Fitting a helical minibinder to a LuxR family regulator

A broad, greasy protein surface poses a problem of fit. Nonpolar side chains can gain a great deal by hiding from water together, but only if their shapes match, while polar groups pay for burial unless they find a partner. The target here, a LuxR family transcriptional regulator from Pseudoroseicyclus aestuarii, offered such a surface, rich in phenylalanine, leucine and methionine and bordered by polar and charged residues.

Target sequence: MALHVAFTTPAFMFRTYSREWTDAYTRRGLIMTDPTVRWGLRNTGMIRWSDLAPEDEAGILAIAAEYGLAHGVTYATQTGGSRSVCSFARSDRDFSQQDCDEIADLAETMHGLTANEETLHPEFRESLRQMAVTFSQP

The starting binder had 87 residues: HKIIKQLKMKIVLIKYIIKMIKLIIIMNNFLQINIKKIKKDYDDDGGDDDKMEKVIENTLEITYYLYKLYAYALKLNYEHEMQKILQ

Computed backbone of the complex, before any changes:
């Protein structure tokens, strides 16, 4: 499993994590101690999970690696006042700088497109939420 | 050994191609269903064509970026599976 994505915006939440990881994350209450969440709520820009390891007191990144989330980045943006946070993880190797640049561009673009309530149709927003559930399988 | 590796590589490639074709079909259907809903909604409200076109353009662009996200994930999974075989 090469890529896992979690994308959180004010408009919706989108995740492609495996069922096994999602269940473990929820059952163990990891959101309360997840360093990517803490960083994403206070910062903007990109950070590699390897640079978050010193702040990972609960060892969450090591647990994530057991589920195939061995190399990760977190990107956060507050452009236009609202905040989006996303994390990308892969099992095989770390993200290159070109990968990081593409991820940042994708995240900023999705943030801008989904933050515009005048052009985001309500039924389409619901369709986005439902589609994210459909693609969460391993 | 060599023949088995070549067969495994061909199987991984075929599975990747099938998944990409399925993704394209799914995303195109997703797009068409939502465009239809949007057009119906604006027809019911008196047909503000300029506003409808902006909403449709936004829907198209979000769908395209969502496709790029899923396509990227499939490509990385394919590369990972090939790396496992070559080792």
């Amino acid at each position: 499993m090469a890529l896992h994505v979690a994308f959180t915006t004010p408009a919706f939440m989108f995740r492609t994590y495996s069922r096994e990881w999602t269940d473990a994350y929820t059952r163990r209450g990891l959101i309360m101690t997840d360093p990517t969440v803490r960083w994403g709520l206070r910062n903007t820009g990109m950070i590699r999970w390897s640079d978050l390891a010193p702040e990972d007191e609960a060892g969450i990144l090591a647990i994530a690696a057991e589920y195939g989330l061995a190399h990760g980045v977190t990107y956060a943006t507050q452009t236009g006042g609202s905040r989006s946070v996303c994390s990308f993880a892969r099992s095989d190797r770390d993200f290159s700088q070109q990968d990081c640049d593409e991820i940042a561009d994708l995240a900023e673009t999705m943030h801008g497109l989904t933050a515009n309530e005048e052009t985001l149709h309500p039924e389409f927003r619901e369709s986005l939420r439902q589609m994210a559930v459909t693609f969460s399988q391993p | 050994h060599k023949i088995i590796k070549q067969l495994k590589m061909k199987i991984v490639l075929i599975k990747y191609i099938i998944k990409m074709i399925k993704l394209i079909i799914i995303m195109n259907n997703f797009l068409q269903i939502n465009i239809k809903k949007i057009k119906k909604d604006y027809d019911d409200d008196g047909g503000d064509d300029d506003k409808m076109e902006k909403v449709i353009e936004n829907t198209l662009e979000i769908t395209y970026y969502l496709y790029k996200l899923y396509a990227y994930a499939l490509k990385l999974n394919y590369e990972h599976e090939m790396q496992k075989i070559l080792q």

All structures and binding effects described here were computed, and none was measured. In the starting model, the binder's first helix lay against the target from H121 to F135. Its second helix ran past target L113, M110 and L106, over strand residues such as F14 and F88, and out toward the loop at D92. Each variant was built on the baseline, the best design up to that point, and compared with it.

The first variant was N77Q, on the second helix, where the asparagine only grazed the target's M1 and A2. It was predicted to leave binding about the same, so the baseline stood. The longer glutamine reached a hydrogen bond with the backbone of target A2, but an exposed bond at the end of a chain competes with water and may be worth little.

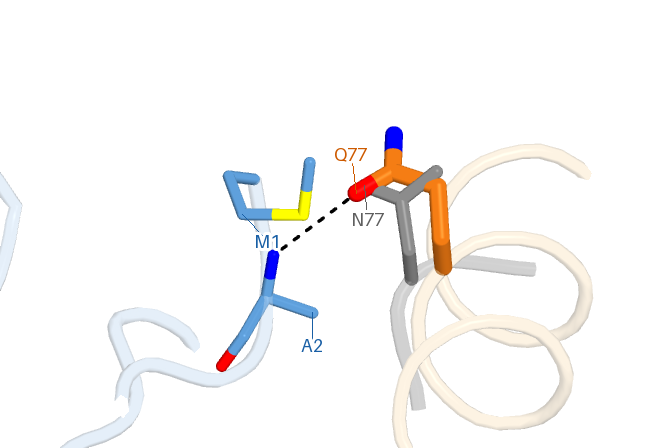
N77Q beside target M1 and A2, with the old side chain gray, the new one orange and target residues blue, as in all the close-ups. Throughout, dashed lines are the polar contacts of just the one model drawn; the description keeps to bonds found in a majority of the models.

Next came M27I+D41E+E61D. Binder M27 packed against target M131, D41 both touched and hydrogen-bonded to target H121, and E61 lay on target L113. The combination was expected to hurt and was dropped. I27 scarcely reached M131, and E41 kept its hold on H121 but brought its negative charge near target E123, while D61 still met L113. Poorer packing or charge repulsion could each have been responsible.

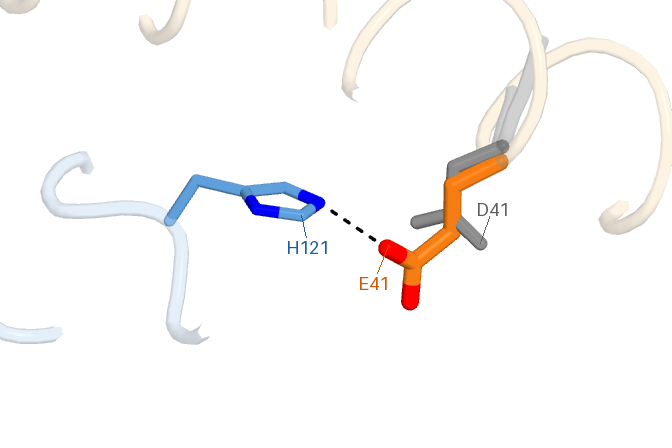
D41E next to target H121.

In L23Y+V55E+L66I, all the replaced residues were nonpolar: L23 rested on target F135, V55 on T119 and H121, and L66 on F14 and M131. This variant scored far below the baseline and was discarded. It could not be placed on the target with any confidence, so there were no new contacts to interpret. A bulkier ring, a new charge and a differently branched side chain were all possible causes.

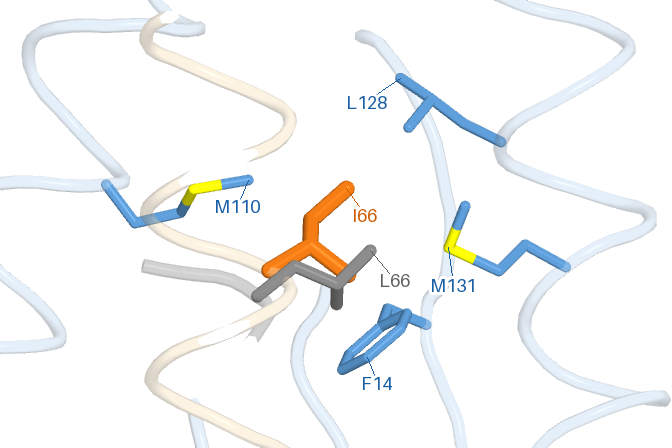
L66I with target F14, M110, L128 and M131.

L66R+L69I+Y70R altered the middle of the second helix. Beside L66, binder L69 touched target V5, F14, F88 and L106, and Y70 touched F14, T16, M131 and F135. The swaps were predicted to impair binding and were not kept. The binder took a different pose in which none of the new residues held a steady contact. The arginines were the natural suspects, since this nonpolar patch offered little to offset a buried charge, although neither was tested alone.

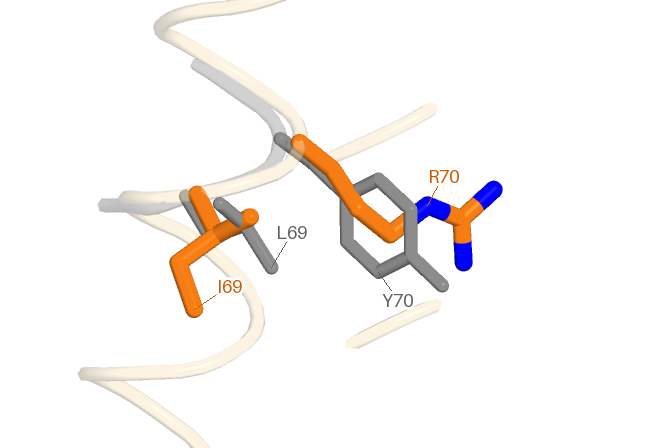
Y70R and L69I, with the old binder superposed on the new pose and no target residue near enough to draw.

N34F+L76M+H80Y involved both helices. Binder N34 lay against target F124 and hydrogen-bonded to S127, L76 touched target L3 and R90, and H80 touched D92. The predicted effect was a large destabilization of the complex, and the variant was set aside. F34 spread over E123, F124 and S127 without the hydrogen bond, M76 retained only R90, and Y80 stayed on D92. Binder K37 gained a salt bridge to target E123, but D41 stopped packing on H121. The loss could not be assigned to any one swap.

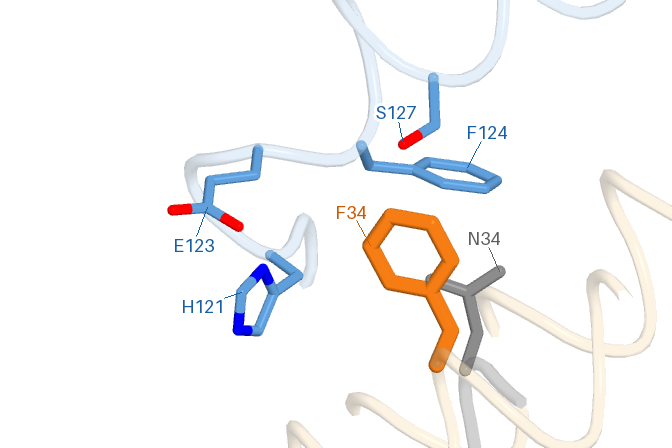
N34F among target H121, E123, F124 and S127.

L74I changed a second-helix leucine that had no steady contact with the target. It scored level with the baseline, which was retained. The isoleucine made no lasting contact either, as might be expected for a conservative swap off the binding face.

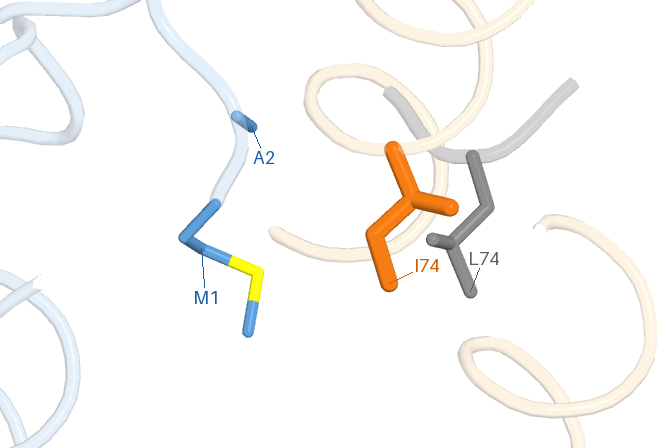
L74I with target M1 and A2.

N34M returned to the asparagine that touched target F124 and bonded to S127, this time as a lone swap. It was predicted to impair binding and was rejected. Methionine packed on target E123 and F124 but lost the bond to S127. Once again binder K37 paired with E123 while D41 lost its packing on H121. Both larger nonpolar replacements had thus disturbed this region in the same way, suggesting that the position suited a compact side chain able to pair with the serine hydroxyl.

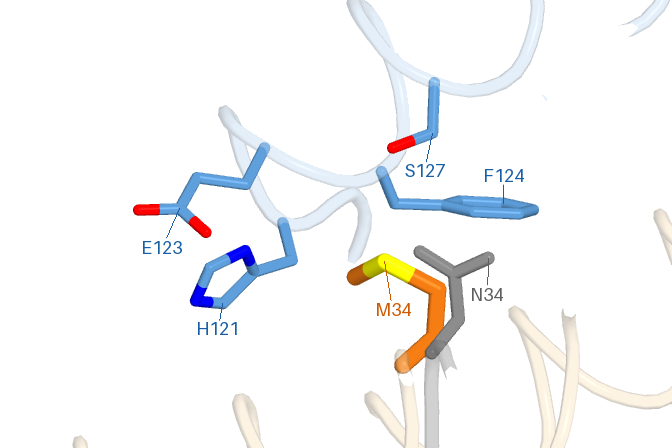
N34M among target H121, E123, F124 and S127.

E79V lay toward the far end of the second helix, where the glutamate barely brushed target R93. This swap was expected to help, and it became the baseline. Valine packed on target D92, and the neighboring contacts shifted: binder A73 and L76 left target L3 for V5 and H4, respectively, and H80 gained S91. A shorter side chain may have let this end of the helix settle more comfortably against the loop.

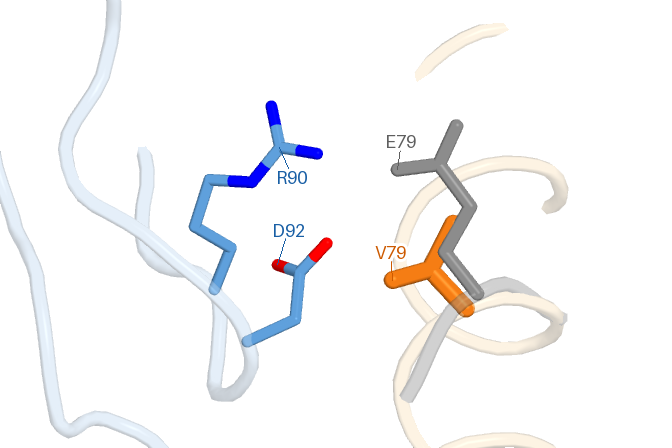
E79V near target R90 and D92, with the old binder superposed on the new pose.

I26K+L69I followed. Binder I26 sat on target F135, and L69 by then contacted F7, F14, F88 and L106. The pair was predicted to improve binding, and both swaps were carried forward. K26 still lay on F135, and I69 touched F7 and F14. Around them, binder L66 gained target F12, K68 gained L106, and L76 gained F95. Isoleucine branches closer to the backbone than leucine and may have reseated the helix, though neither swap was isolated. Its presence here also strengthened the suspicion that the arginines had caused the earlier change of pose.

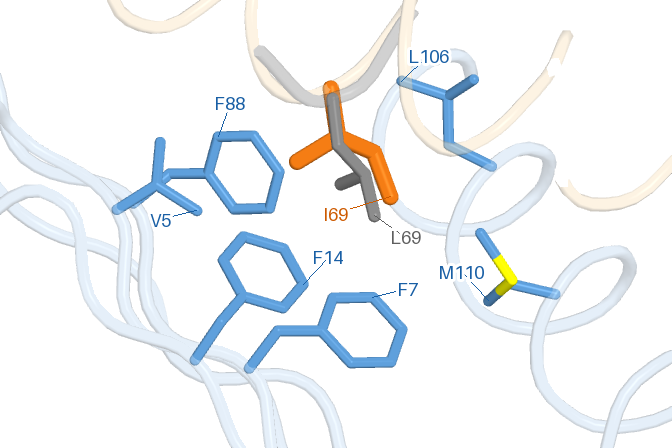
L69I surrounded by target V5, F7, F14, F88, L106 and M110.

E61Q+V79D+Q83H changed more of the second helix. E61 lay on target L113, V79 lay on D92, and Q83 packed on S91 and D92 while hydrogen-bonding to the side chain and backbone of S91. The variant scored above the baseline and replaced it. Q61 kept L113, H83 packed on D92 without the glutamine's bonds, and D79 formed a salt bridge with target R90, despite sitting near the like charge of D92. Binder L66 lost its contact with F12. The salt bridge was a plausible source of the gain, as was removing a charge beside L113. Because aspartate was acidic too, the earlier benefit of valine may have owed more to length than to charge.

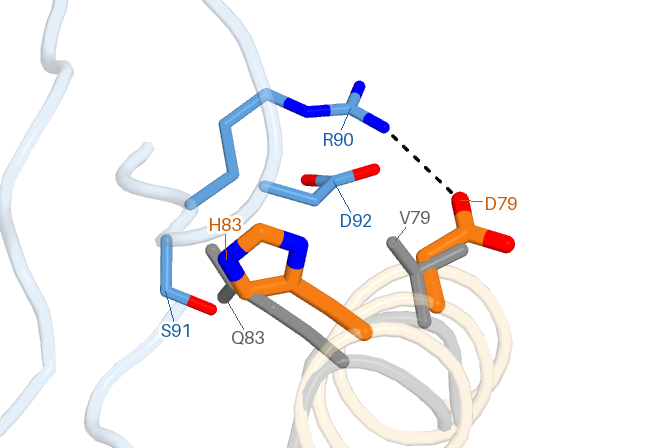
Q83H and V79D facing target R90, S91 and D92.

In N58H+T59I, the original asparagine touched target T119 and the threonine touched target F124. Predicted binding hardly moved, and neither swap was adopted. H58 hydrogen-bonded to the backbone of target L113, I59 stayed on F124, and binder N77 bonded to the backbone of target A2. However, binder V55 left T119 and H121, and D41 lost its packing on H121 and approached the like charge of E123. Gains and losses may have canceled.

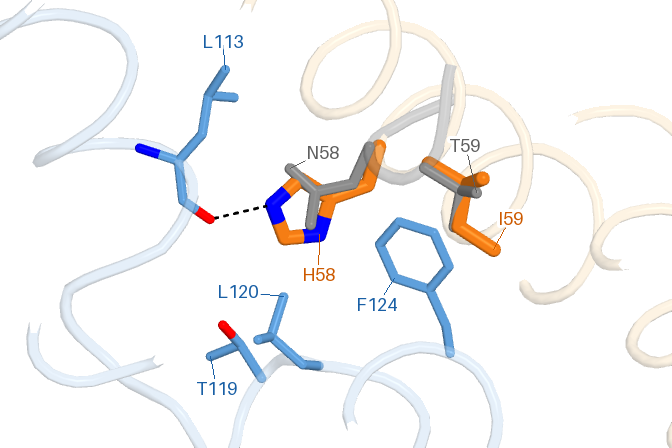
N58H and T59I with target L113, T119, L120 and F124.

N77G removed a side chain that only skimmed target M1, A2 and H4. It was expected neither to help nor to hurt, so asparagine stayed. Glycine remained just as marginal, while binder K19 picked up target M1. With both a longer side chain and none at all tolerated, position 77 appeared to contribute little.

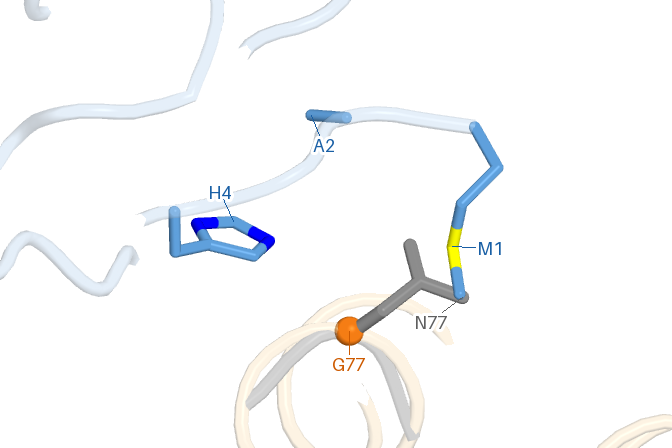
N77G near target M1, A2 and H4.

K26R+I69N was tried next. In this baseline, K26 barely met target T134 and F135, while I69 packed against F7, L106 and M110. The variant was predicted to destabilize the complex severely and was abandoned. The pose changed, leaving neither new residue in steady contact. A polar amide among nonpolar neighbors seemed the likelier cause, but the pair alone could not establish that.

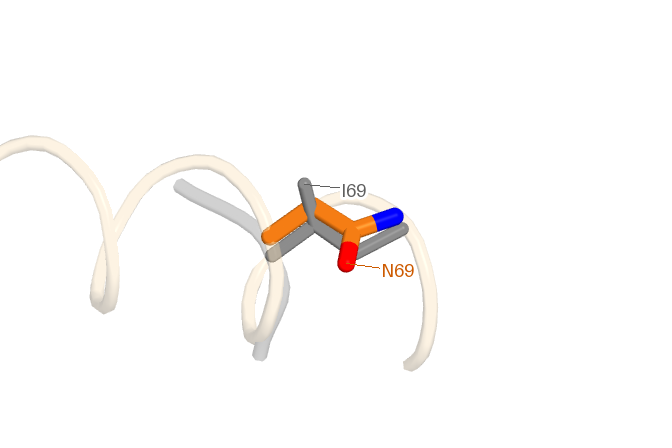
I69N, with the old binder superposed on the new pose and no target residue within drawing range.

L23I+K26I concerned the first helix, where L23 rested on target F135 and K26 lay at the fringe of T134 and F135. The result scored about even with the baseline, which remained in place. I23 kept F135, and I26 packed on target M131. Restoring isoleucine at no evident cost hinted that L69I, more than I26K, had driven their joint gain.

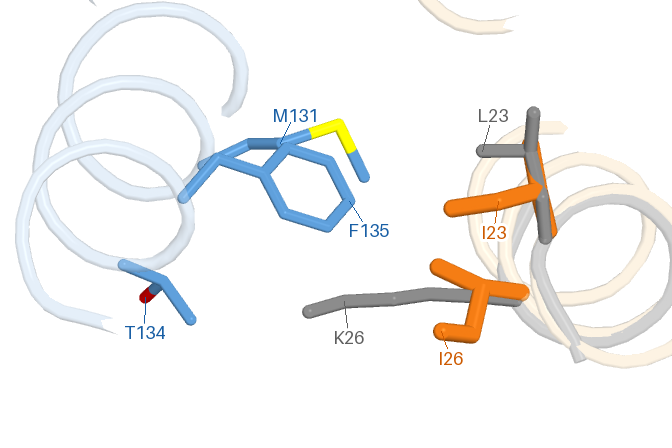
K26I and L23I against target M131, T134 and F135.

I69N was then made by itself, replacing the isoleucine that touched target F7, L106 and M110. It was predicted to impair binding greatly and was not kept. Again the binder adopted another pose, and N69 had no steady contact. This swap was therefore sufficient for a large predicted loss without K26R. Asparagine is not far from isoleucine in size, but burying its amide here would probably strip away water without supplying hydrogen-bond partners.

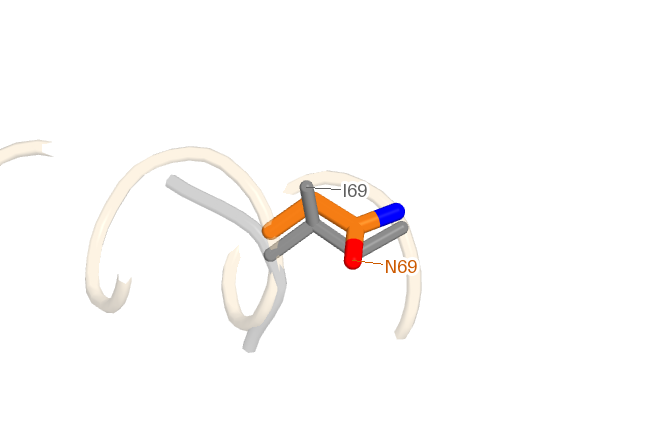
I69N as a lone swap, with the old binder superposed on the new pose and no target residue close enough to show.

K26I+Y70F+Y72L combined the fringe lysine near target T134 and F135 with two tyrosines. Y70 contacted target F14, T16 and F135, and Y72 contacted F88, E102 and I103. Little change in binding was predicted, and the baseline held. I26 met M131, F70 packed on F14, M131 and F135, and L72 retained only F88. Binder H80 gained target L3, while L66 lost F14. Neither tyrosine hydroxyl seemed essential, although opposing effects could have been hidden.

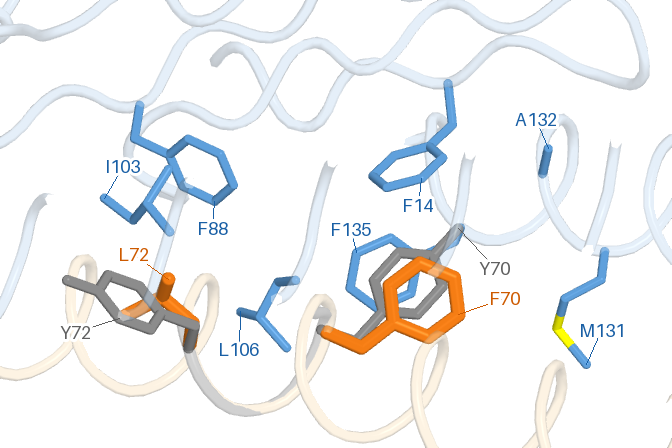
Y70F and Y72L with target F14, F88, I103, L106, M131, A132 and F135.

In I62L+L66F+D79M, the original I62 nestled among target M110, L113, T114, F124 and L128, L66 touched F14 and M110, and D79 made the salt bridge to R90. These swaps were expected to hurt and were left behind. F66 reached widely, to target F12, F14, L128, M131, A132 and F135, but L62 kept only L113 and F124. M79 barely met R90 and D92, and binder D41 lost its packing on H121. The ring's added contacts apparently did not repay the losses, or the ring itself crowded the interface.

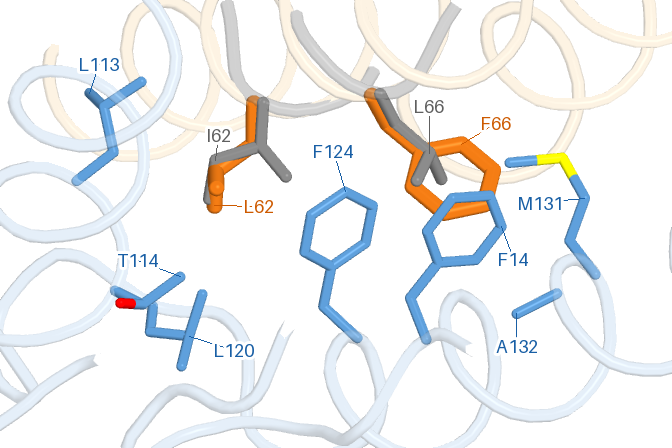
L66F and I62L amid target F14, L113, T114, L120, F124, M131 and A132.

The best design overall was the baseline established by E61Q+V79D+Q83H. It differed from the start by I26K+E61Q+L69I+E79D+Q83H, scored far above it, and had a confidently predicted interface.

Final sequence: HKIIKQLKMKIVLIKYIIKMIKLIIKMNNFLQINIKKIKKDYDDDGGDDDKMEKVIENTLQITYYLYKIYAYALKLNYDHEMHKILQ

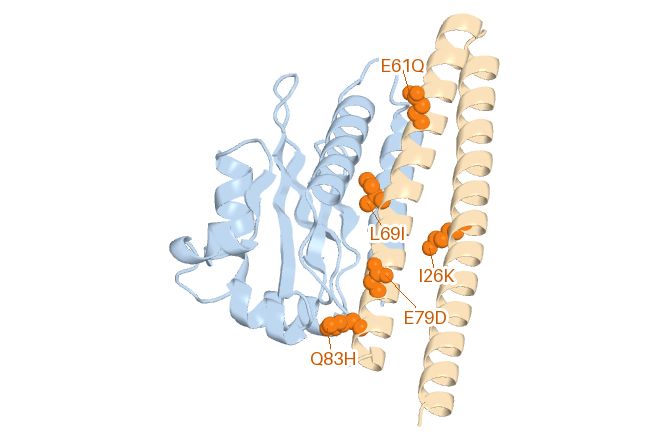
The whole final complex, with the target pale blue, the binder pale orange and the side chains that differ from the start as orange spheres.

For this target, the predictions favored a nonpolar core built from binder I62, L66, I69 and Y70, covering target F7, F14, L106, M110, L113, F124 and L128. The clearest preference was at position 69, where isoleucine or leucine held the modelled pose and asparagine did not. Position 70 accommodated either tyrosine or phenylalanine. On the first helix, nonpolar residues at 23, 27 and 30 covered the target helix from F124 to F135, although F30 was never varied.

Around that core, the predictions favored short polar side chains with specific partners: binder N34 with target S127 and, with less direct evidence, D41 with H121 and D79 with R90. Positions 26, 74 and 77 appeared tolerant of the swaps tried. They argued against polar or charged groups in the core, against large nonpolar residues at 34, and against assuming that an extra contact would by itself improve binding.